# Fv binder against an MobB protein from uncultured Oscillibacter: interface notes

## Starting design and how it sits

The target is molybdopterin-guanine dinucleotide biosynthesis protein B from an uncultured Oscillibacter species, possibly one domain of it. The binder is an antibody Fv, with residues marked H: for the heavy chain and L: for the light chain. Numbering runs sequentially along each chain, so it will not match standard antibody schemes.

Target sequence: MAEVYVFAAWSGTGKTAYLEKLIFCLGQLGLTAAVVKHDVHGLALDRPGKDSRRLFQAGAEATAVVCGGEVLLHRRDEPTLEEVLALLPPADLVLVEGFKASCYPKIAIYRAASGKPLAAEPEECLAVVTDTVLDVSCPQFPLDEPAALAAFLAARHSGG

Starting design: VH: EVQLQQSGPGLVKPSQTLSLTCAISGDSITGLLSSWNWIRQSPSRGLEWLGRTFVYSGLRNDYAVSVKSRITINPDTSKNQFSLQLNSVTPEDTAVYYCARKALEVESGFGIFQSEVWGQGTMVTVSS VL: QAVVTQPASVSGSPGQSITISCTGTSSDPLYLEFVSWYQQHPGKAPKLIIYEVSKRPSGISYRFSGSKSGNTASLTISGLQAEDEANYYCSSFNRNQSFGGGTKVTVL

A model of the two together, with the target as the first chain:
Amino acid sequence: MAEVYVFAAWSGTGKTAYLEKLIFCLGQLGLTAAVVKHDVHGLALDRPGKDSRRLFQAGAEATAVVCGGEVLLHRRDEPTLEEVLALLPPADLVLVEGFKASCYPKIAIYRAASGKPLAAEPEECLAVVTDTVLDVSCPQFPLDEPAALAAFLAARHSGG
Amino acid sequence: EVQLQQSGPGLVKPSQTLSLTCAISGDSITGLLSSWNWIRQSPSRGLEWLGRTFVYSGLRNDYAVSVKSRITINPDTSKNQFSLQLNSVTPEDTAVYYCARKALEVESGFGIFQSEVWGQGTMVTVSS
Amino acid sequence: QAVVTQPASVSGSPGQSITISCTGTSSDPLYLEFVSWYQQHPGKAPKLIIYEVSKRPSGISYRFSGSKSGNTASLTISGLQAEDEANYYCSSFNRNQSFGGGTKVTVL
Repeated sequence: MAEVYVFAAWSGTGKTAYLEKLIFCLGQLGLTAAVVKHDVHGLALDRPGKDSRRLFQAGAEATAVVCGGEVLLHRRDEPTLEEVLALLPPADLVLVEGFKASCYPKIAIYRAASGKPLAAEPEECLAVVTDTVLDVSCPQFPLDEPAALAAFLAARHSGG
Repeated sequence: EVQLQQSGPGLVKPSQTLSLTCAISGDSITGLLSSWNWIRQSPSRGLEWLGRTFVYSGLRNDYAVSVKSRITINPDTSKNQFSLQLNSVTPEDTAVYYCARKALEVESGFGIFQSEVWGQGTMVTVSS
Repeated sequence: QAVVTQPASVSGSPGQSITISCTGTSSDPLYLEFVSWYQQHPGKAPKLIIYEVSKRPSGISYRFSGSKSGNTASLTISGLQAEDEANYYCSSFNRNQSFGGGTKVTVL
């Protein structure tokens, strides 16, 4: 059973860079992760002008690209978070960027220099990732030490 | 203090199975945030990670692509040991084999750090 | 195949500083973010001396330091001593661990 965690952060906090390092650390601990990202700005593929993107823009219901142990499926859909989660291959954890209104455990990422408040209510947070001490009751993990949160998640996965 | 002691035959005939055992003292194989690894070293290939097992997270195994079809790593919690089996060996599998514990540790006042403990090494020759 | 490349040898005199490079491929620079360094004396198992680019495990001398710039990680040994004469391996991590070819350090 995949354990789902929602990461809440404002732009400019370095959320994507943090998650990259977190995923790596989880892998060092023997945990697989899938990622769900809610992106309101539209999808950007790695290579502009790629044939599959051109075929999709021409009206294809879906395109699939299979290469070197990878698959990219691009389809027209407006799924709920639950529907997206049901589509994922097996993983130990699912890390969700966005979908802040969901019922899943929430982890807020905070950077003091961003000038923005915590991106979620402190009461909703399972944990916070931060570069300064916050006045919250949940566990706090250093922003520059993704291994600390990875260890916390690994321990929860092993024994609840 | 964690120590790893390796055992197993040093000579294996081609097409047979290489089997090695790594005994753990000073820690449990079920230890939190620990992986139990096999690595080999030869003059022609250098250091080569073969695979690992995680016991604390539900008996997970990760294997190097180069040996994935031939390798098995088995933990034995009752003996506090883990083993390597490599099937269908060839002279190319001649190497020094190491077991290793790789773990995240909590040190009071210093946070979390990575540590490794390696076994003494076992020279395995694959020859007729 | 090794993902990272190291020089075959580096030498220095006692008390000097030396630097060993570890260069990744252009196609997968993320591997270098979690570079480790190992020291191996003849007949001994490798010993982890640096992890996550620049962190030292407990008991490792401050004379060993690590850094990264672009696609290259570096191990620096300051105050070179005779016992530092060994082979040094960089390693990158993903789901698999990959090792460089090793660098023989000679103390003159």

Every structure and every verdict below is a structure prediction model's view of the interface, not a laboratory result.

The Fv sat on a mostly helical patch of the target, around the stretch from F24 to G30 and the later helix containing A148 and A151. On the heavy chain, H:L33 and H:L104 rested against L29, H:F54 covered Q28, L29 and G30, and H:I112 met A148. The side chains of H:R52 and H:Y56 hydrogen-bonded to the target backbone, at G27 and Q28 and at L29 respectively. H:R60 did the same at G30 and formed a salt bridge with D92. On the light chain, L:E33 paired with K21, L:F34 lay against K21, F24 and C25, and L:F93 and L:N94 reached F24 and Q28.

## CDR-H3, position 108

Trial 1 made the substitution H:S108P in CDR-H3. It was predicted to be advantageous, and the result became the parent. Neither the serine nor the proline had a lasting contact with the target. The visible changes were in the light chain, where the backbone of L:F93 now hydrogen-bonded to Q28 and L:N94 took over from L:F93 against F24. Proline is stiffer than serine, so a steadier loop may have helped, though the contacts don't show this directly.

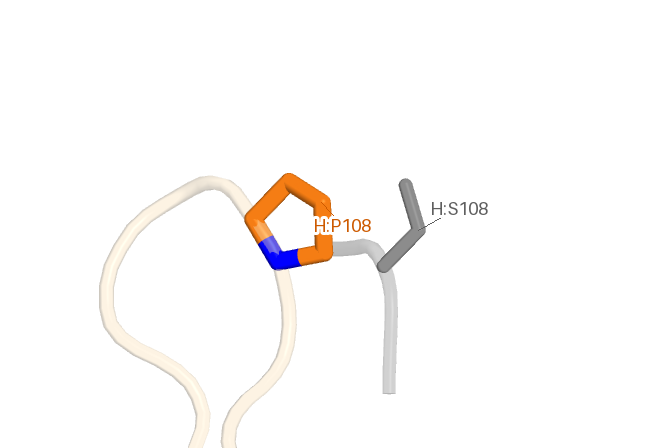
H:S108P, with the old side chain in gray and the new one in orange; target residues would be blue, but none is close enough to be drawn. In every panel, a dashed line is a polar contact in that particular model; the description keeps to bonds found in a majority of the models.

## CDR-L3, positions 93 and 94

Trial 2 tested L:N94G. It was predicted to be tolerated, with binding about level with the parent, which was kept. The asparagine side chain had rested against F24. Glycine has no side chain to do that, but its backbone paired with the backbone of Q28, and L:E33 settled against K21. The new contacts may have offset the lost one.

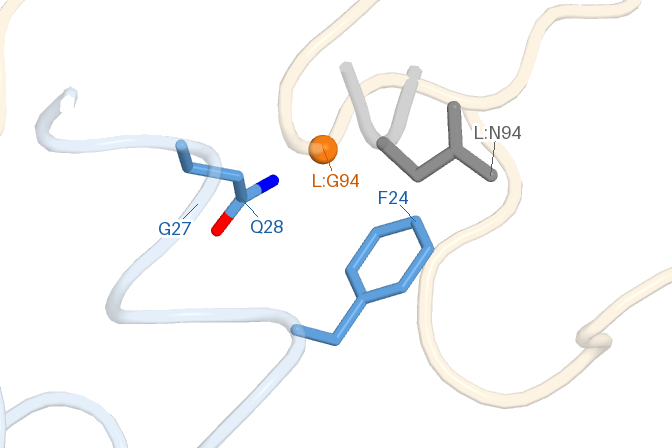
L:N94G, shown with target residues F24, G27 and Q28.

Trial 3 combined L:F93Q+L:N94P. The pair was predicted to diminish binding, and the parent stayed. L:Q93 kept the backbone hydrogen bond to Q28 that L:F93 had made, but L:P94 only grazed F24 and Q28. Across the interface, H:R52 lost its bond to the backbone of Q28. The weaker contact at position 94 may have contributed, but the two substitutions came together and neither can be singled out.

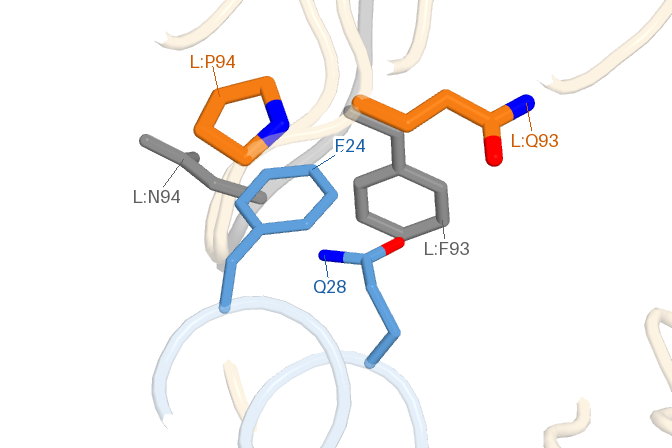
L:F93Q+L:N94P, shown with target residues F24 and Q28.

## CDR-H2 position 60 and CDR-L3 position 93

Trial 4 replaced an arginine in CDR-H2: H:R60I. This was predicted to destabilize the complex strongly, and the parent was kept. The arginine side chain had hydrogen-bonded to the backbone of G30, close to the acidic D92. The isoleucine could not be placed with any confidence. A likely reason is that isoleucine has neither a charge to answer D92 nor a polar group to hydrogen-bond with G30.

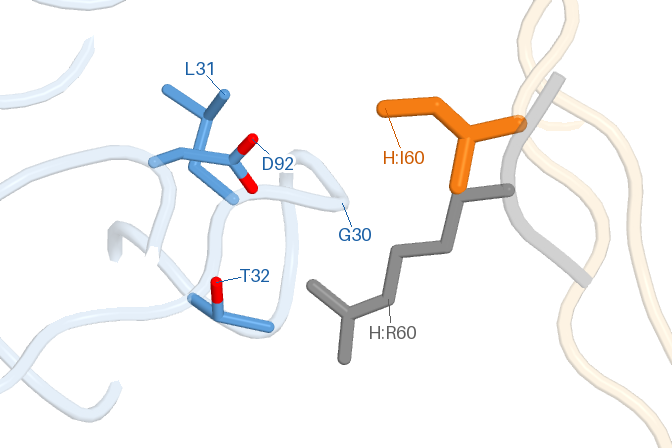
H:R60I, shown with target residues G30, L31, T32 and D92.

Trial 5 returned to the light chain with L:F93N, this time alone. It was expected to leave affinity about where it was, so the parent did not change. The contacts alone would have suggested otherwise: the backbone bond from position 93 to Q28 disappeared, L:N93 just skimmed F24 and Q28, and H:R52 lost its bonds to the backbone of G27 and Q28. Nothing in the contacts explains why this cost so little.

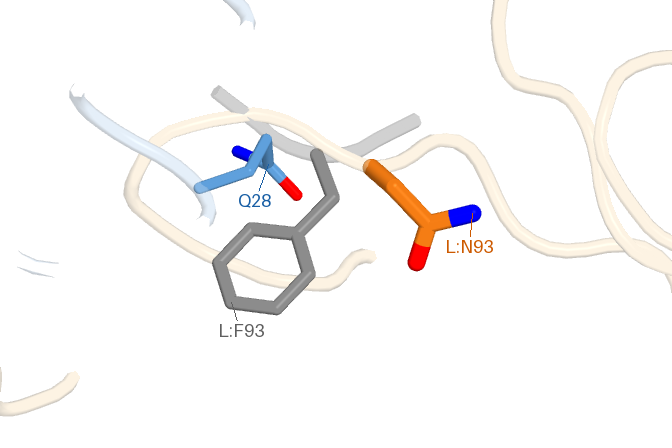
L:F93N, shown with target residue Q28.

## CDR-H2, positions 52 to 57, with neighbors in CDR-L1 and CDR-H3

Trial 6 changed two adjacent residues, H:Y56L+H:S57N. Together they were predicted to be tolerated, with no clear gain or loss, and the parent stayed. The tyrosine side chain's hydrogen bond to the backbone of L29 was lost, and H:L56 lay against S158 instead. H:N57 gained a side-chain bond to the backbone of G30, where H:S57 had made no lasting contact. One polar contact may have compensated for the other, but the trial can't separate them.

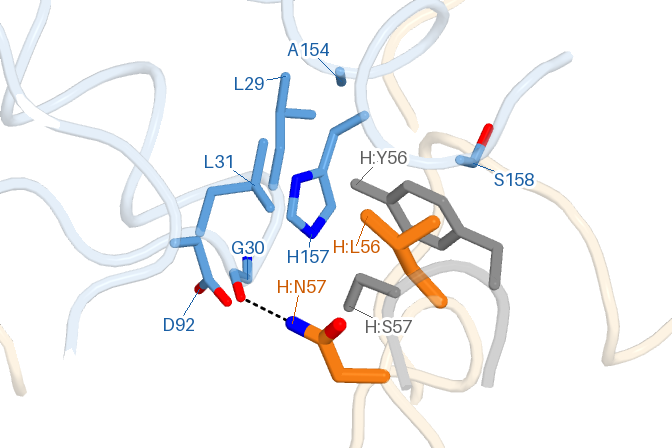
H:Y56L+H:S57N, shown with target residues L29, G30, L31, D92, A154, H157 and S158.

Trial 7 paired H:S57I with L:L32I in CDR-L1. It was predicted to boost binding and became the new parent. H:I57 filled space against G30, L31 and H157, and H:Y56 came to rest on A154, although H:R52 gave up its bond to the backbone of Q28. L:I32 had no lasting contact, and neither had the leucine before it. The added greasy surface at H:57 is the likelier source of the gain, but L:L32I cannot be ruled out.

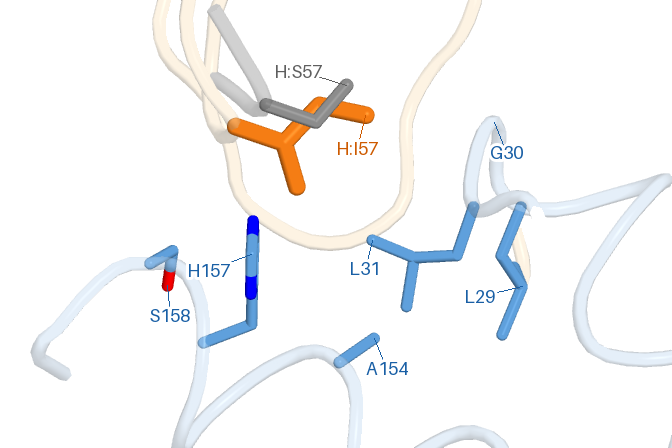
H:S57I, shown with target residues L29, G30, L31, A154, H157 and S158.

Trial 8 trimmed two hydrophobic side chains, H:F54L+H:I112V. The pair was predicted to stabilize the complex and was carried forward as the parent. H:L54 touched only G30, where the phenylalanine had also covered Q28 and L29. H:V112 kept the isoleucine's contacts with E145, A147 and A148. Elsewhere, H:L32 met A155, H:R52 regained its bond to the backbone of Q28, and L:N94 paired backbone to backbone with Q28, while H:Y56 left A154. These gains may outweigh the smaller footprint of H:L54, but credit can't be divided between the two substitutions.

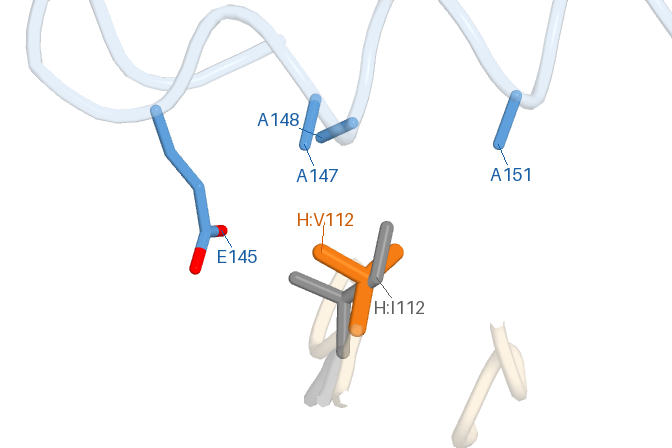
H:I112V, shown with target residues E145, A147, A148 and A151.

Trial 9 tested H:R52N. It was predicted to be damaging, and the parent was retained. The arginine side chain had hydrogen-bonded to the backbone of G27 and Q28, whereas the asparagine made no lasting contact. L:N94 also lost its backbone pairing with Q28, and L:E52 came near the like-charged E145. The shorter asparagine probably could not replace the arginine's reach.

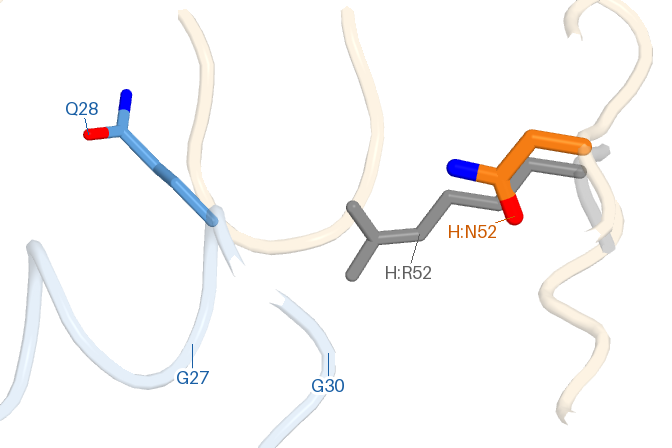
H:R52N, shown with target residues G27, Q28 and G30.

## CDR-H3 positions 107 and 109, and CDR-L2 position 57

Trial 10 introduced H:G109N in CDR-H3. It was predicted to be tolerated, neither better nor worse than the parent, which stayed. Neither residue had a lasting contact with the target, which fits the flat result. L:E52 again came near E145, with no visible penalty.

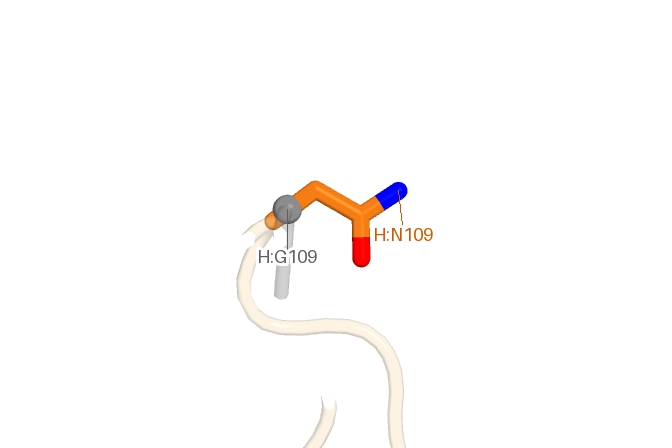
H:G109N, with no target residue close enough to be drawn.

Trial 11 joined H:E107L to L:P57A in CDR-L2. The combination was expected to leave affinity essentially unchanged, and the parent was kept. None of the four side chains, old or new, made a lasting contact.

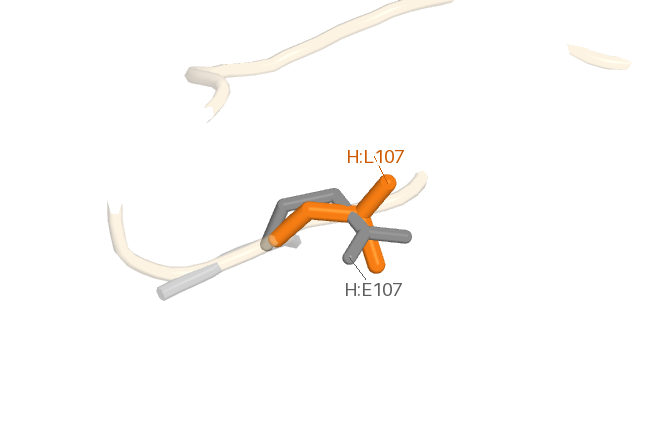
H:E107L, with no target residue close enough to be drawn.

Trial 12 made L:P57A by itself. It too was predicted to be tolerated at about the parent's level, so nothing was carried forward. With L:P57A neutral alone, H:E107L probably had little effect in the previous trial.

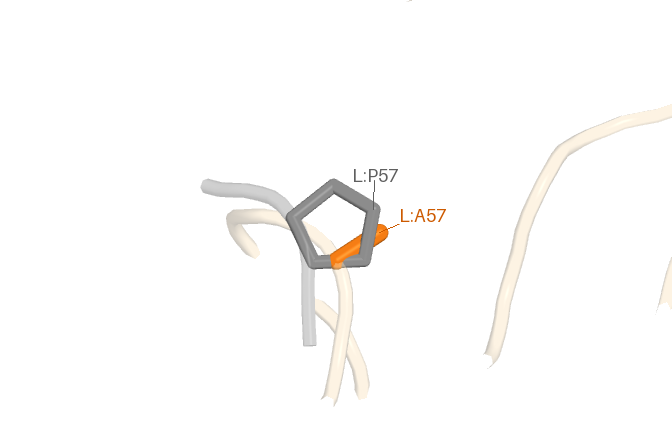
L:P57A, with no target residue close enough to be drawn.

## CDR-H2 position 57, CDR-L1 position 35 and CDR-H3 position 110

Trial 13 put serine back at one position and trimmed another, H:I57S+L:V35A. It was expected to reduce affinity, and the parent stayed. H:I57 had rested against G30 and L31; the serine made no lasting contact, and H:Y56 lost its hold on S158. L:35 had no lasting contact before or after. This agrees with trial 7 that isoleucine suits H:57, though here again a second substitution came along.

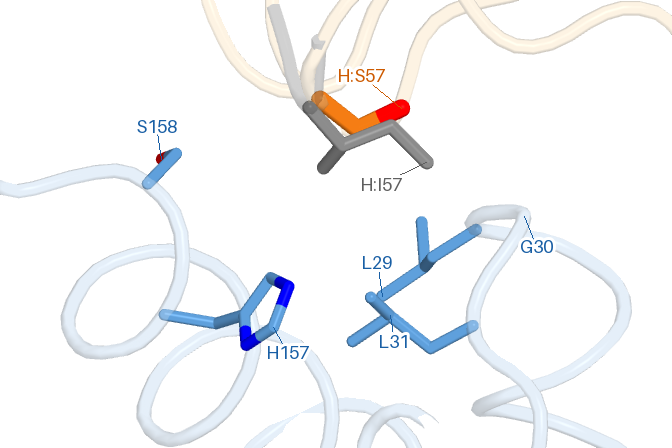
H:I57S, shown with target residues L29, G30, L31, H157 and S158.

Trial 14 removed an aromatic side chain with H:F110G. It was predicted to be tolerated, with binding about equal to the parent's. The phenylalanine had lain against Q140 and F141, while the glycine only brushed A148. That contact apparently adds little to the prediction.

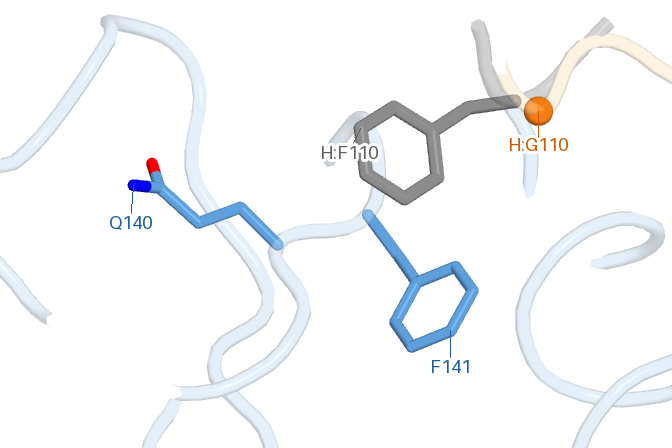
H:F110G, shown with target residues Q140 and F141.

## The resulting design

The best design was therefore the parent set in trial 8, carrying H:F54L, H:S57I, H:S108P, H:I112V and L:L32I. It is predicted to bind far better than the starting design, and its interface is modelled with confidence.

Final design: VH: EVQLQQSGPGLVKPSQTLSLTCAISGDSITGLLSSWNWIRQSPSRGLEWLGRTLVYIGLRNDYAVSVKSRITINPDTSKNQFSLQLNSVTPEDTAVYYCARKALEVEPGFGVFQSEVWGQGTMVTVSS VL: QAVVTQPASVSGSPGQSITISCTGTSSDPLYIEFVSWYQQHPGKAPKLIIYEVSKRPSGISYRFSGSKSGNTASLTISGLQAEDEANYYCSSFNRNQSFGGGTKVTVL

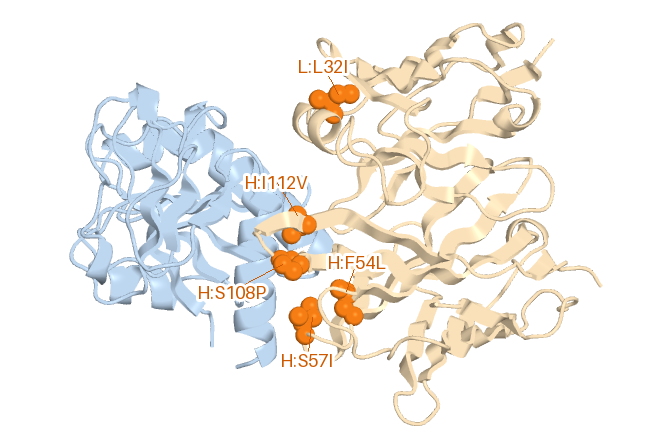
The whole final complex, with the target in pale blue, the binder in pale orange and the side chains that differ from the start as orange spheres.

## What this target wants from a binder

The predictions most clearly favor arginine at H:60, where a long, positively charged side chain can serve both G30 and D92. They also favor arginine at H:52, which reaches the backbone of G27 and Q28. Uncharged replacements at either position are best avoided, though trial 5 showed that the H:52 bonds can vanish from a model without a penalty.

At H:57, a greasy side chain against G30 and L31 looks better than serine, with the reservation that both supporting trials carried a second substitution. Leucine at H:54 and valine at H:112 worked as a pair, suggesting that modest hydrophobic side chains are enough there. H:L33 and H:L104 against L29 and A151, and L:F34 against F24, look like sensible contacts to keep, but were never tested.

CDR-L3 is more forgiving. Glycine at L:94 and asparagine at L:93 were each tolerated alone, whereas glutamine at L:93 with proline at L:94 was not. Losing the aromatic ring at H:110 also cost nothing visible. Away from the target, most substitutions changed little, but H:S108P shows that a residue without a contact can still matter.